The target was an Xre family transcriptional regulator from Monoglobus pectinilyticus, possibly a single domain of that protein. Its site was a mostly helical surface mixing nonpolar and charged side chains, and the binder was a 124-residue nanobody, numbered sequentially along its chain. All structures and effects on binding were computed predictions, not measurements.

Target sequence: MINKNNQQIIKTVLSEILLSKRKEYKLTQEAMAHKCHITCRSYVNLENAVSIPSTPTFINILIICDIDPGEFIKKLKNAGDYT

Starting nanobody: QVQLVESGGGLVQAGGSLKVSCAASGRTFRIPIMAWFRQAPGKEREFVSGIYLIGLADYADSVKGRFTISRDNTKNTVSLQMDSLKPEDTAVYYCAATFNAGVRDYRPEDFDYWGQGTQVTVSS

This is the structural model for those sequences.
């Protein structure tokens, strides 16, 4: 179970993974939003750790950006208090 | 409130290596972004290196390939390994932190917490 402040950690970790992937792809935020099939505003909110995506959007992002769910969980554990 | 304390500065000959470290303490949770800036006499404070919570790192062009930033989230510490040092690397090195997870440009005004700095002097 994720400790208190866990929503903020999830937002932070996902935002940093998205930033890392966008740098890897060498894309603008607008182009990354198009790749993920969401609005540019929604993508910017995700990359700035403002929001958590819906489950369907999250799954689509994992698939489209080739993000391993196991690696995501590993990064959450390393960033939070539960390791 | 976060307190940042740098250590590890000193005098080193050109071509040498030095590691500076920064310990963060306080009641706040994991710090999303930590960075090193430096300021030489008569110059503006400049970005050296930054690191995100997951370990993604950024470097100023002048230090790429020579400096390596790392962090230990268990200890809330960030370190900067400085190799192949040059006299132009001489400066006071400052640790900085922000809880604004959206910071991407590493401007000094975007960082809320600053250490007092540690002097690094590279003799020729």

In the starting model, the binder's CDR2 lay along the target helix bearing Thr12, Glu16, Leu19 and Lys23. CDR1 reached the target's Ile9, Ala79 and Asp81, and CDR3 its Leu19 and Glu47. Every edit was made to the binder, in the best version so far, here called the working design.

The first design changed Phe29 to Lys, Tyr52 to Asn, Leu53 to Arg and Gly102 to Tyr. What followed for predicted binding was a large impairment, and the complex could not be modelled reliably. Phe29 had rested against the target's Ile9, and Leu53 against its Thr12 and Ala79, so charges on these largely nonpolar patches may have contributed.

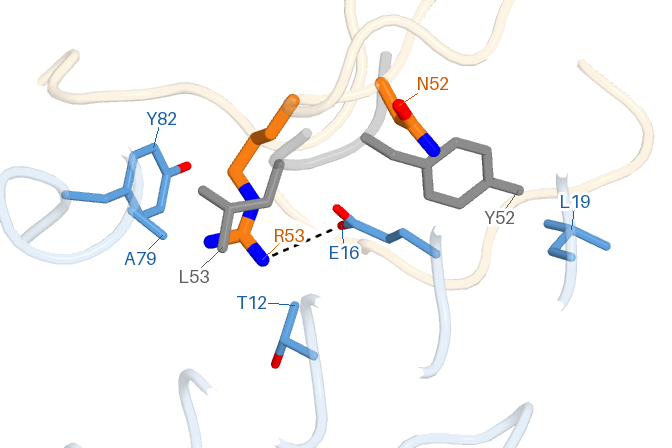
Leu53 to Arg and Tyr52 to Asn near Thr12, Glu16, Leu19 and Ala79, with old side chains gray, new ones orange and target residues blue. Throughout, dashed lines are the polar contacts of just the one model drawn; a bond that most other predictions lack is treated as absent in the text.

With Tyr52 to Gly, Asp58 to Tyr and Arg104 to Met, predicted affinity decreased sharply. No dependable placement emerged. The edits removed the ring lying on the target's Glu16 and Leu19, the charge paired with its Lys23, and the group hydrogen bonding to its Glu47 backbone.

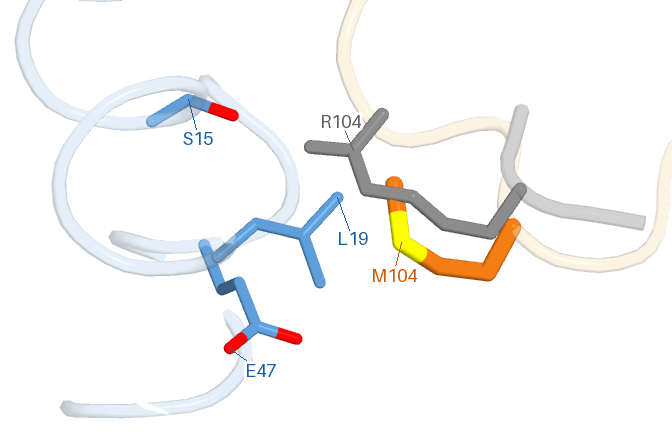
Arg104 to Met near the target's Ser15, Leu19 and Glu47.

The modelled grip of the Tyr52 to Lys variant loosened. Lysine still reached the target's Glu16 and Leu19, but formed no salt bridge with the glutamate. Nearby in CDR2, Leu56 traded the target's Leu19 for Glu16 and Ile54 left Ile17, suggesting that the loop sat less snugly.

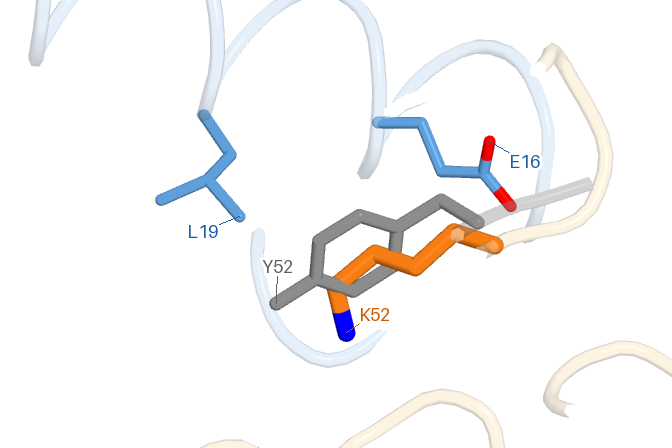
Tyr52 to Lys beside the target's Glu16 and Leu19.

Tyr52 to Thr gave a computed affinity far below the working design's. The binder's position became uncertain. Threonine is short and branches near the backbone, so it probably could not span the target's Glu16 and Leu19 as tyrosine and lysine had.

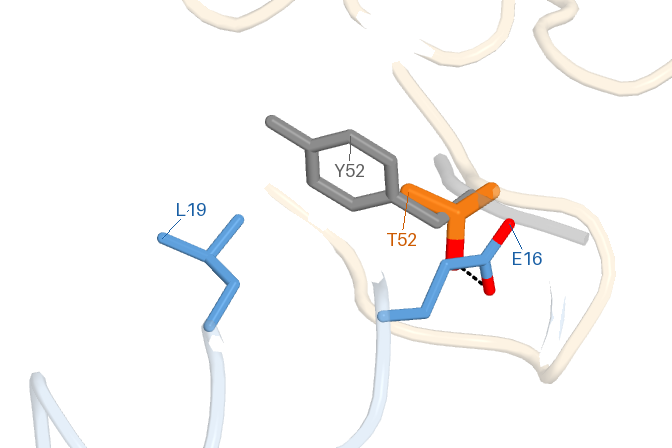
Tyr52 to Thr beside the target's Glu16 and Leu19.

After Phe29 to His, Arg30 to Tyr, Tyr52 to Gln and Leu56 to Val, the binder was predicted to bind much more loosely. The model found no settled arrangement. Arg30 gave up the charge that had paired with the target's Asp81, while valine offered less reach toward its Leu19 and Ser20.

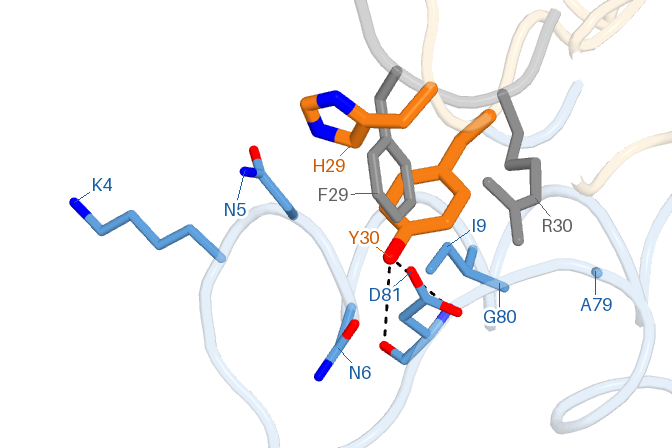
Arg30 to Tyr and Phe29 to His near the target's Ile9, Ala79 and Asp81.

The binder was next changed by Ile54 to Val, Leu56 to Gln and Arg104 to Ser, and predicted binding was badly impaired. Its docking was unresolved. Leu56 and Arg104 had both covered the target's Leu19, which a polar amide and a small serine would probably shield poorly.

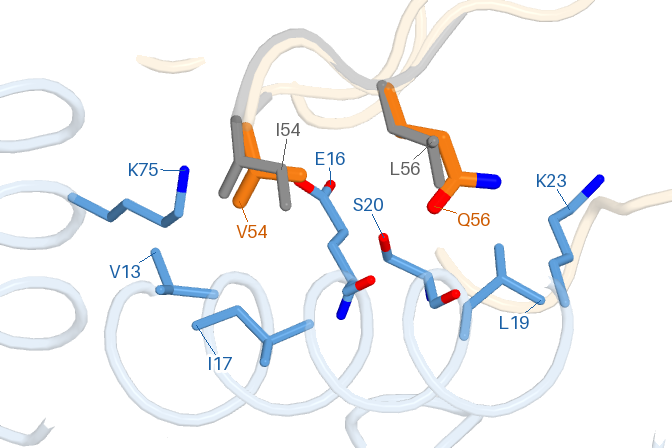
Ile54 to Val and Leu56 to Gln, overlaid on the earlier pose, near the target's Val13, Glu16, Leu19 and Ser20.

Following Phe29 to Leu, Tyr52 to Ser, Leu53 to Ile and Ala101 to Val, computed affinity fell steeply. There was no trustworthy complex to inspect. The nonpolar swaps were modest, but serine repeated the shortening at position 52 that had been costly with threonine alone.

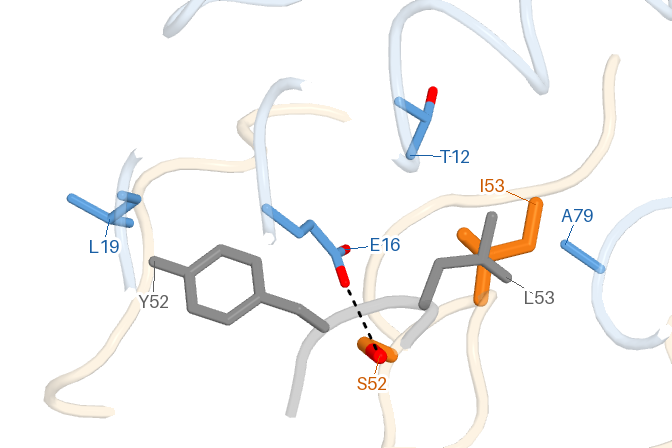
Leu53 to Ile and Tyr52 to Ser near the target's Thr12, Glu16, Leu19 and Ala79.

With Arg30 to Ser, Pro32 to Ile, Leu56 to Tyr and Arg104 to Lys, the predicted grip loosened greatly. The binding arrangement was left undefined. Serine could not keep the salt bridge to the target's Asp81, and removing proline may have relaxed CDR1, though no edit could be singled out.

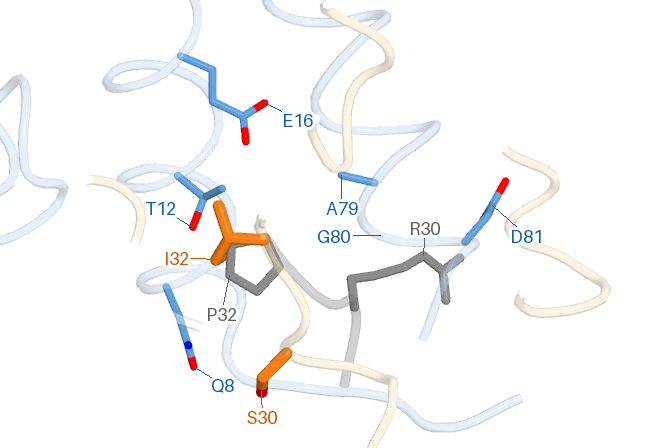
Arg30 to Ser and Pro32 to Ile near the target's Thr12, Ala79 and Asp81.

Ile54 to Leu raised computed affinity above that of the working design. Leucine kept the same target partners, Val13, Glu16, Ile17 and Lys75. The difference lay next door, where the binder's Gly55 and Leu56 gained backbone hydrogen bonds to Glu16, although Leu56 left Ser20. Moving the branch away from the backbone may have let CDR2 settle around the carboxylate. This became the working design.

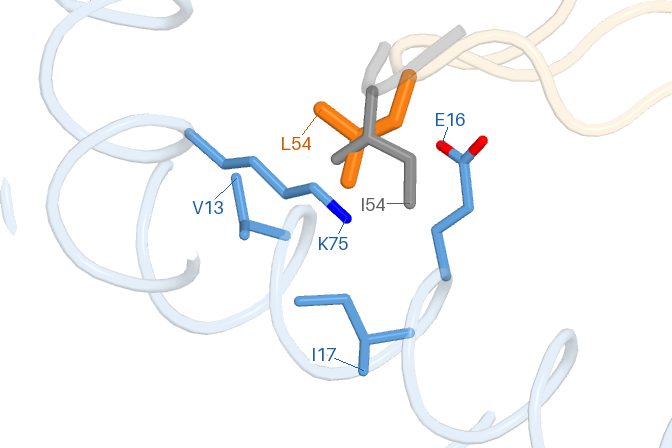
Ile54 to Leu among the target's Val13, Glu16, Ile17 and Lys75.

After Ile31 to Pro, Pro32 to Tyr, Tyr52 to Arg and Leu54 to Ile, much looser binding was expected. Tyr32 reached the target's Gln8, and Arg52 kept tyrosine's partners. However, the backbone hydrogen bonds from Gly55 and Leu56 to the target's Glu16 disappeared, consistent with isoleucine undoing the earlier gain.

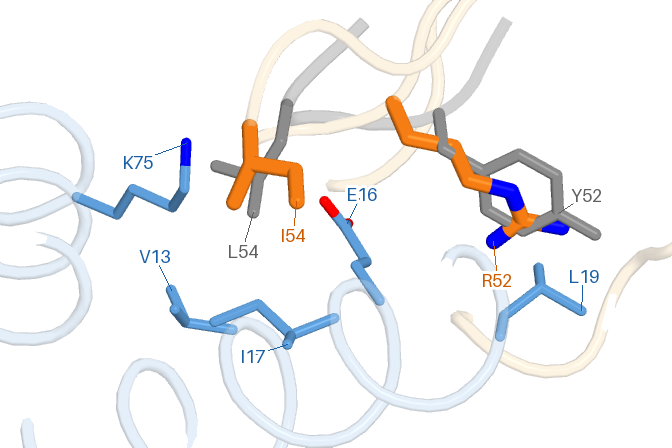
Leu54 to Ile and Tyr52 to Arg near the target's Val13, Glu16 and Leu19.

The next design combined Ile33 to Val, Tyr52 to Arg, Leu53 to Phe and Ala101 to Tyr, and predicted binding was enhanced. In CDR3, where alanine had only grazed the target, Tyr101 lay against Thr12, Asn48 and Ala49 and hydrogen bonded to Gln8 and Thr12. Phe53 extended to the target's Ala79 and Tyr82, Arg52 still covered Glu16 and Leu19, and Val33 stayed clear of the interface. The larger rings plausibly filled empty space, outweighing Leu54's lost contacts with Ile17 and Lys75. All four edits were carried forward.

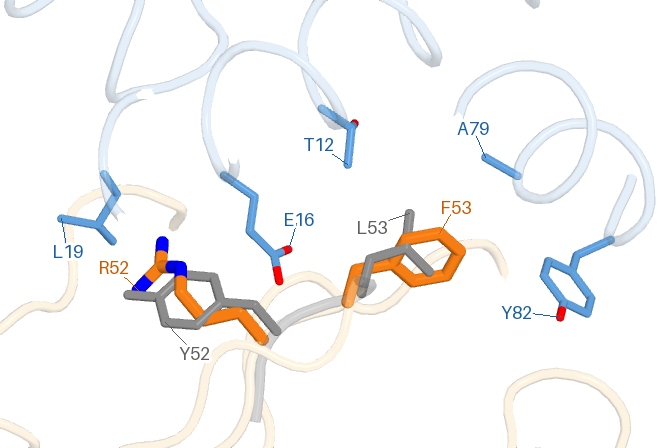
Leu53 to Phe and Tyr52 to Arg near the target's Glu16, Leu19, Ala79 and Tyr82.

Following Ile31 to Leu, Pro32 to Tyr and Arg104 to Tyr, predicted affinity increased. Leu31 met the target's Gln8, Ile9, Thr12 and Thr83, where isoleucine had made no lasting contact, while Tyr32 did not engage. Arg104 had by then formed a salt bridge with the target's Glu47, but close to the like charge of its Arg22. Tyr104 still covered Leu19 and hydrogen bonded to Gln29, Glu47 and Asn48, so a neutral ring may have suited this mixed-charge patch better. Although Tyr101 lost its bond to Gln8, the three edits together gave the new working design.

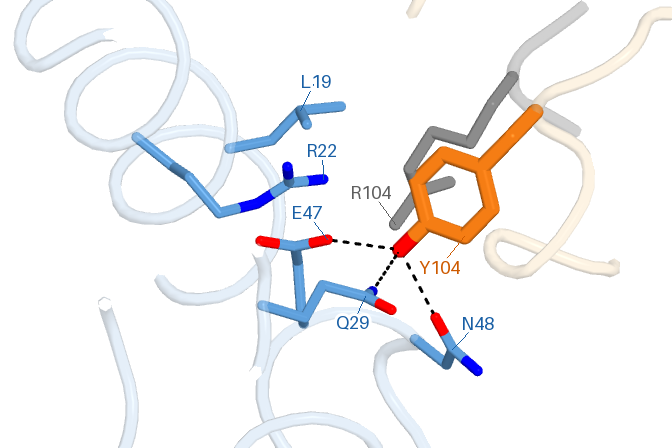
Arg104 to Tyr among the target's Leu19, Arg22, Gln29, Glu47 and Asn48.

The computed grip of the Arg107 to Gly variant loosened. Neither residue touched the target consistently, so the contacts did not explain this. Glycine may have left CDR3 too flexible.

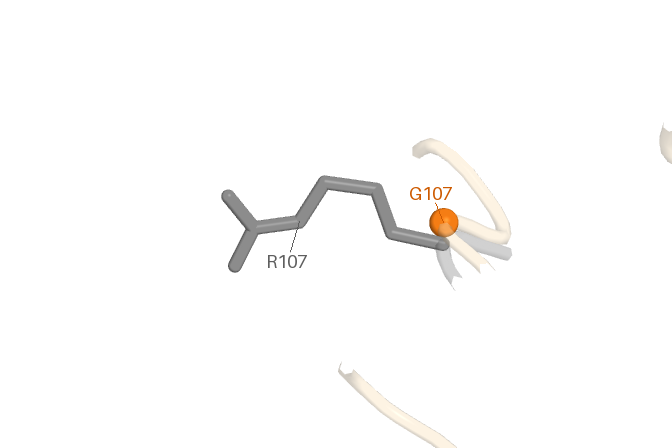
Arg107 to Gly, with no target residue near enough to be drawn.

Phe53 to Gln, Leu54 to Ile, Asp58 to Thr and Tyr104 to His left predicted affinity far below the working design's. No credible complex was obtained. The set removed the ring against the target's Tyr82 and the charge facing its Lys23, and shortened the side chain that had reached its Gln29.

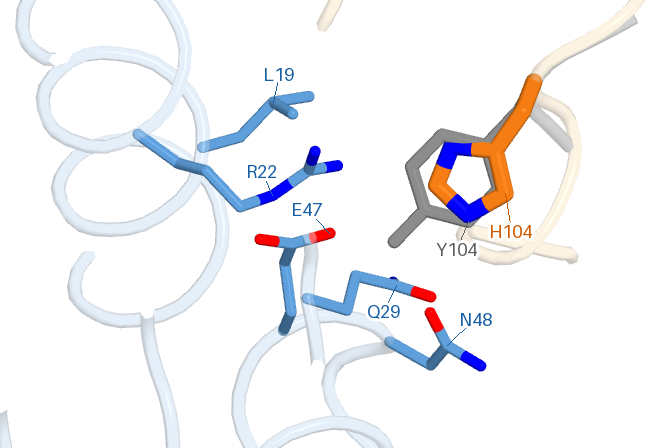
Tyr104 to His, overlaid on the earlier pose, near the target's Leu19, Gln29, Glu47 and Asn48.

After Tyr101 to Asn, the binder was expected to bind far more loosely. Asparagine still touched the target's Asn48 and Ala49 but no longer reached Thr12. As a lone edit, it suggested that a ring bridging the helix and the neighbouring turn was an important support.

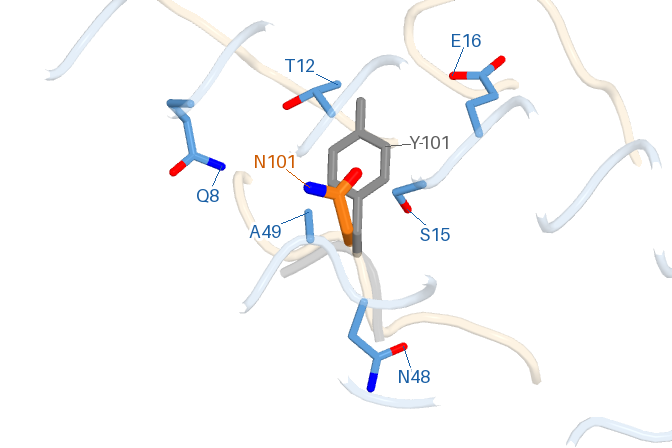
Tyr101 to Asn near the target's Thr12, Asn48 and Ala49.

The binder was then changed by Arg52 to Tyr, Phe53 to Met, Gly55 to Glu and Leu56 to Met, with a large predicted impairment. The backbone bonds to the target's Glu16 survived, and both methionines found extra partners, leaving the loss poorly explained by contacts. Possible costs were Met53 missing the target's Tyr82 and Glu55 bringing a negative charge near Glu16.

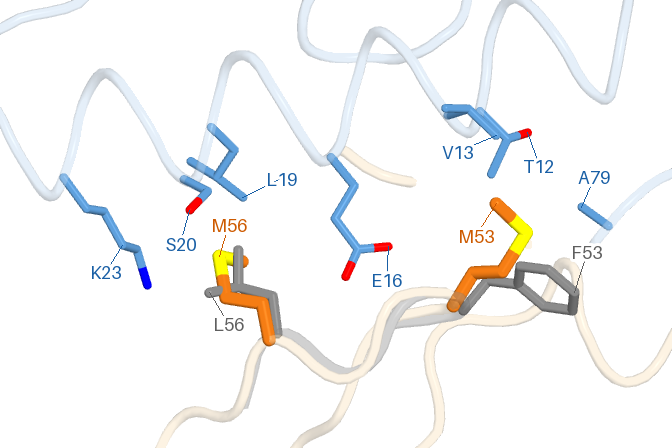
Leu56 to Met and Phe53 to Met near the target's Val13, Glu16, Leu19 and Lys23.

With Arg30 to Thr, Leu31 to Ile, Leu54 to Phe and Tyr104 to Arg, computed affinity decreased greatly. Ile31 lost leucine's whole patch, and Arg104 regained the salt bridge to the target's Glu47 but again sat near its Arg22. Phe54 touched more of the target, including Ala79, which Phe53 vacated, so the adjacent rings may have competed for room.

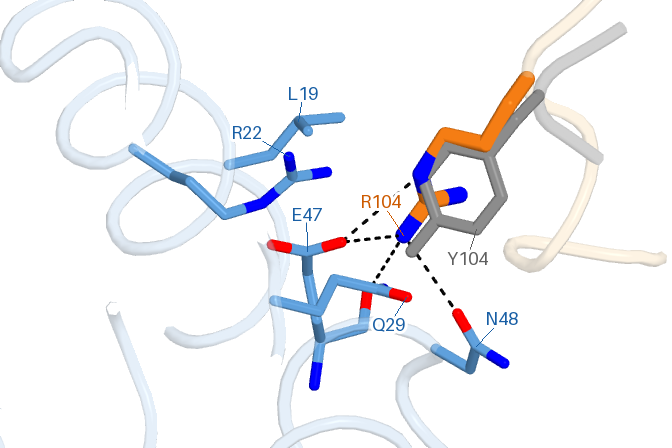
Tyr104 to Arg among the target's Leu19, Arg22, Gln29, Glu47 and Asn48.

Under Arg52 to Asn, Leu56 to Thr and Tyr104 to Thr, the predicted grip loosened markedly. The binder could not be placed with any certainty. All three original side chains had lain on the target's Leu19, and their short, polar replacements probably left it exposed.

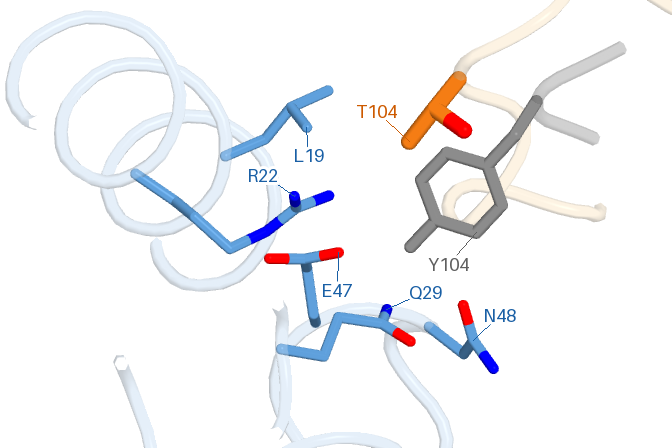
Tyr104 to Thr near the target's Leu19, Gln29, Glu47 and Asn48.

Arg30 to Gln, Leu31 to Tyr, Leu56 to Thr and Gly102 to Arg lowered computed affinity far beneath the working design's. The complex was again ill-defined. Threonine offered less nonpolar surface to the target's Leu19, and the bulkier residues at 31 and 102 may have crowded its Ile9 and Asn48.

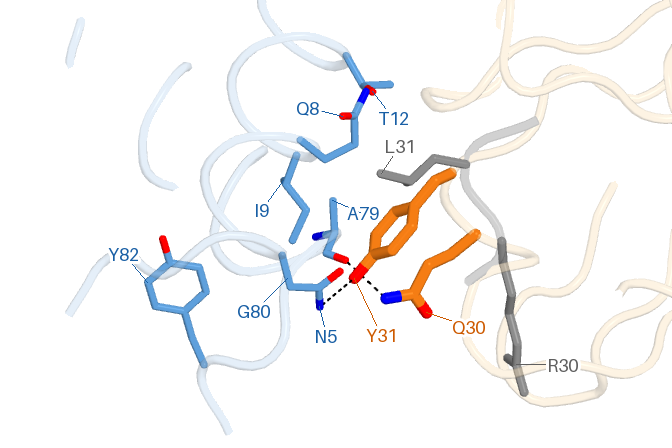
Leu31 to Tyr and Arg30 to Gln near the target's Gln8, Ile9, Thr12 and Tyr82.

The best design overall carried Ile31 to Leu, Pro32 to Tyr, Ile33 to Val, Tyr52 to Arg, Leu53 to Phe, Ile54 to Leu, Ala101 to Tyr and Arg104 to Tyr. Its predicted binding was far better than the starting design's, with moderate confidence in the interface.

Final nanobody: QVQLVESGGGLVQAGGSLKVSCAASGRTFRLYVMAWFRQAPGKEREFVSGIRFLGLADYADSVKGRFTISRDNTKNTVSLQMDSLKPEDTAVYYCAATFNYGVYDYRPEDFDYWGQGTQVTVSS

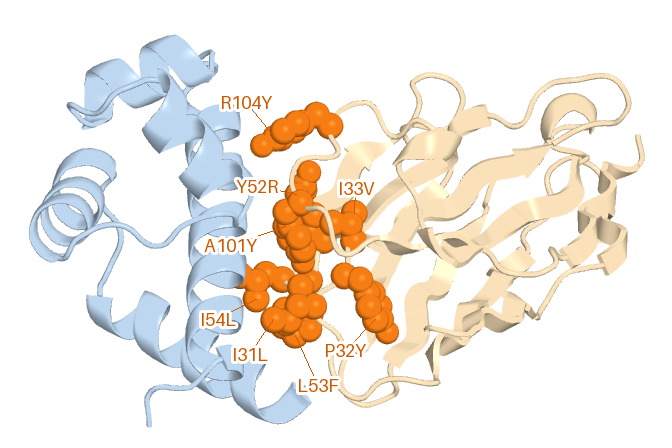
The whole final complex, with the target pale blue, the binder pale orange and side chains that differ from the start as orange spheres.

The predictions favored a CDR2 whose backbone, from 53 to 56, hydrogen bonded to the target's Glu16, helped by leucine rather than isoleucine at 54. They also favored covering the target's Leu19 with a long side chain at 52, leucine at 56 and tyrosine at 104, and having Tyr101 bridge to Thr12, Asn48 and Ala49. At the edges, the preferred binder set Leu31 against the target's Ile9, Asp58 against its Lys23, and Phe53 with framework Asn73 and Thr74 against its Tyr82. Single edits supported the choices at 52, 54 and 101 most directly, while the rest came from combinations or modelled contacts. The predictions disfavored short side chains at 52 or 101, glycine at 107 and, less certainly, a positive charge at 104 beside the target's Arg22.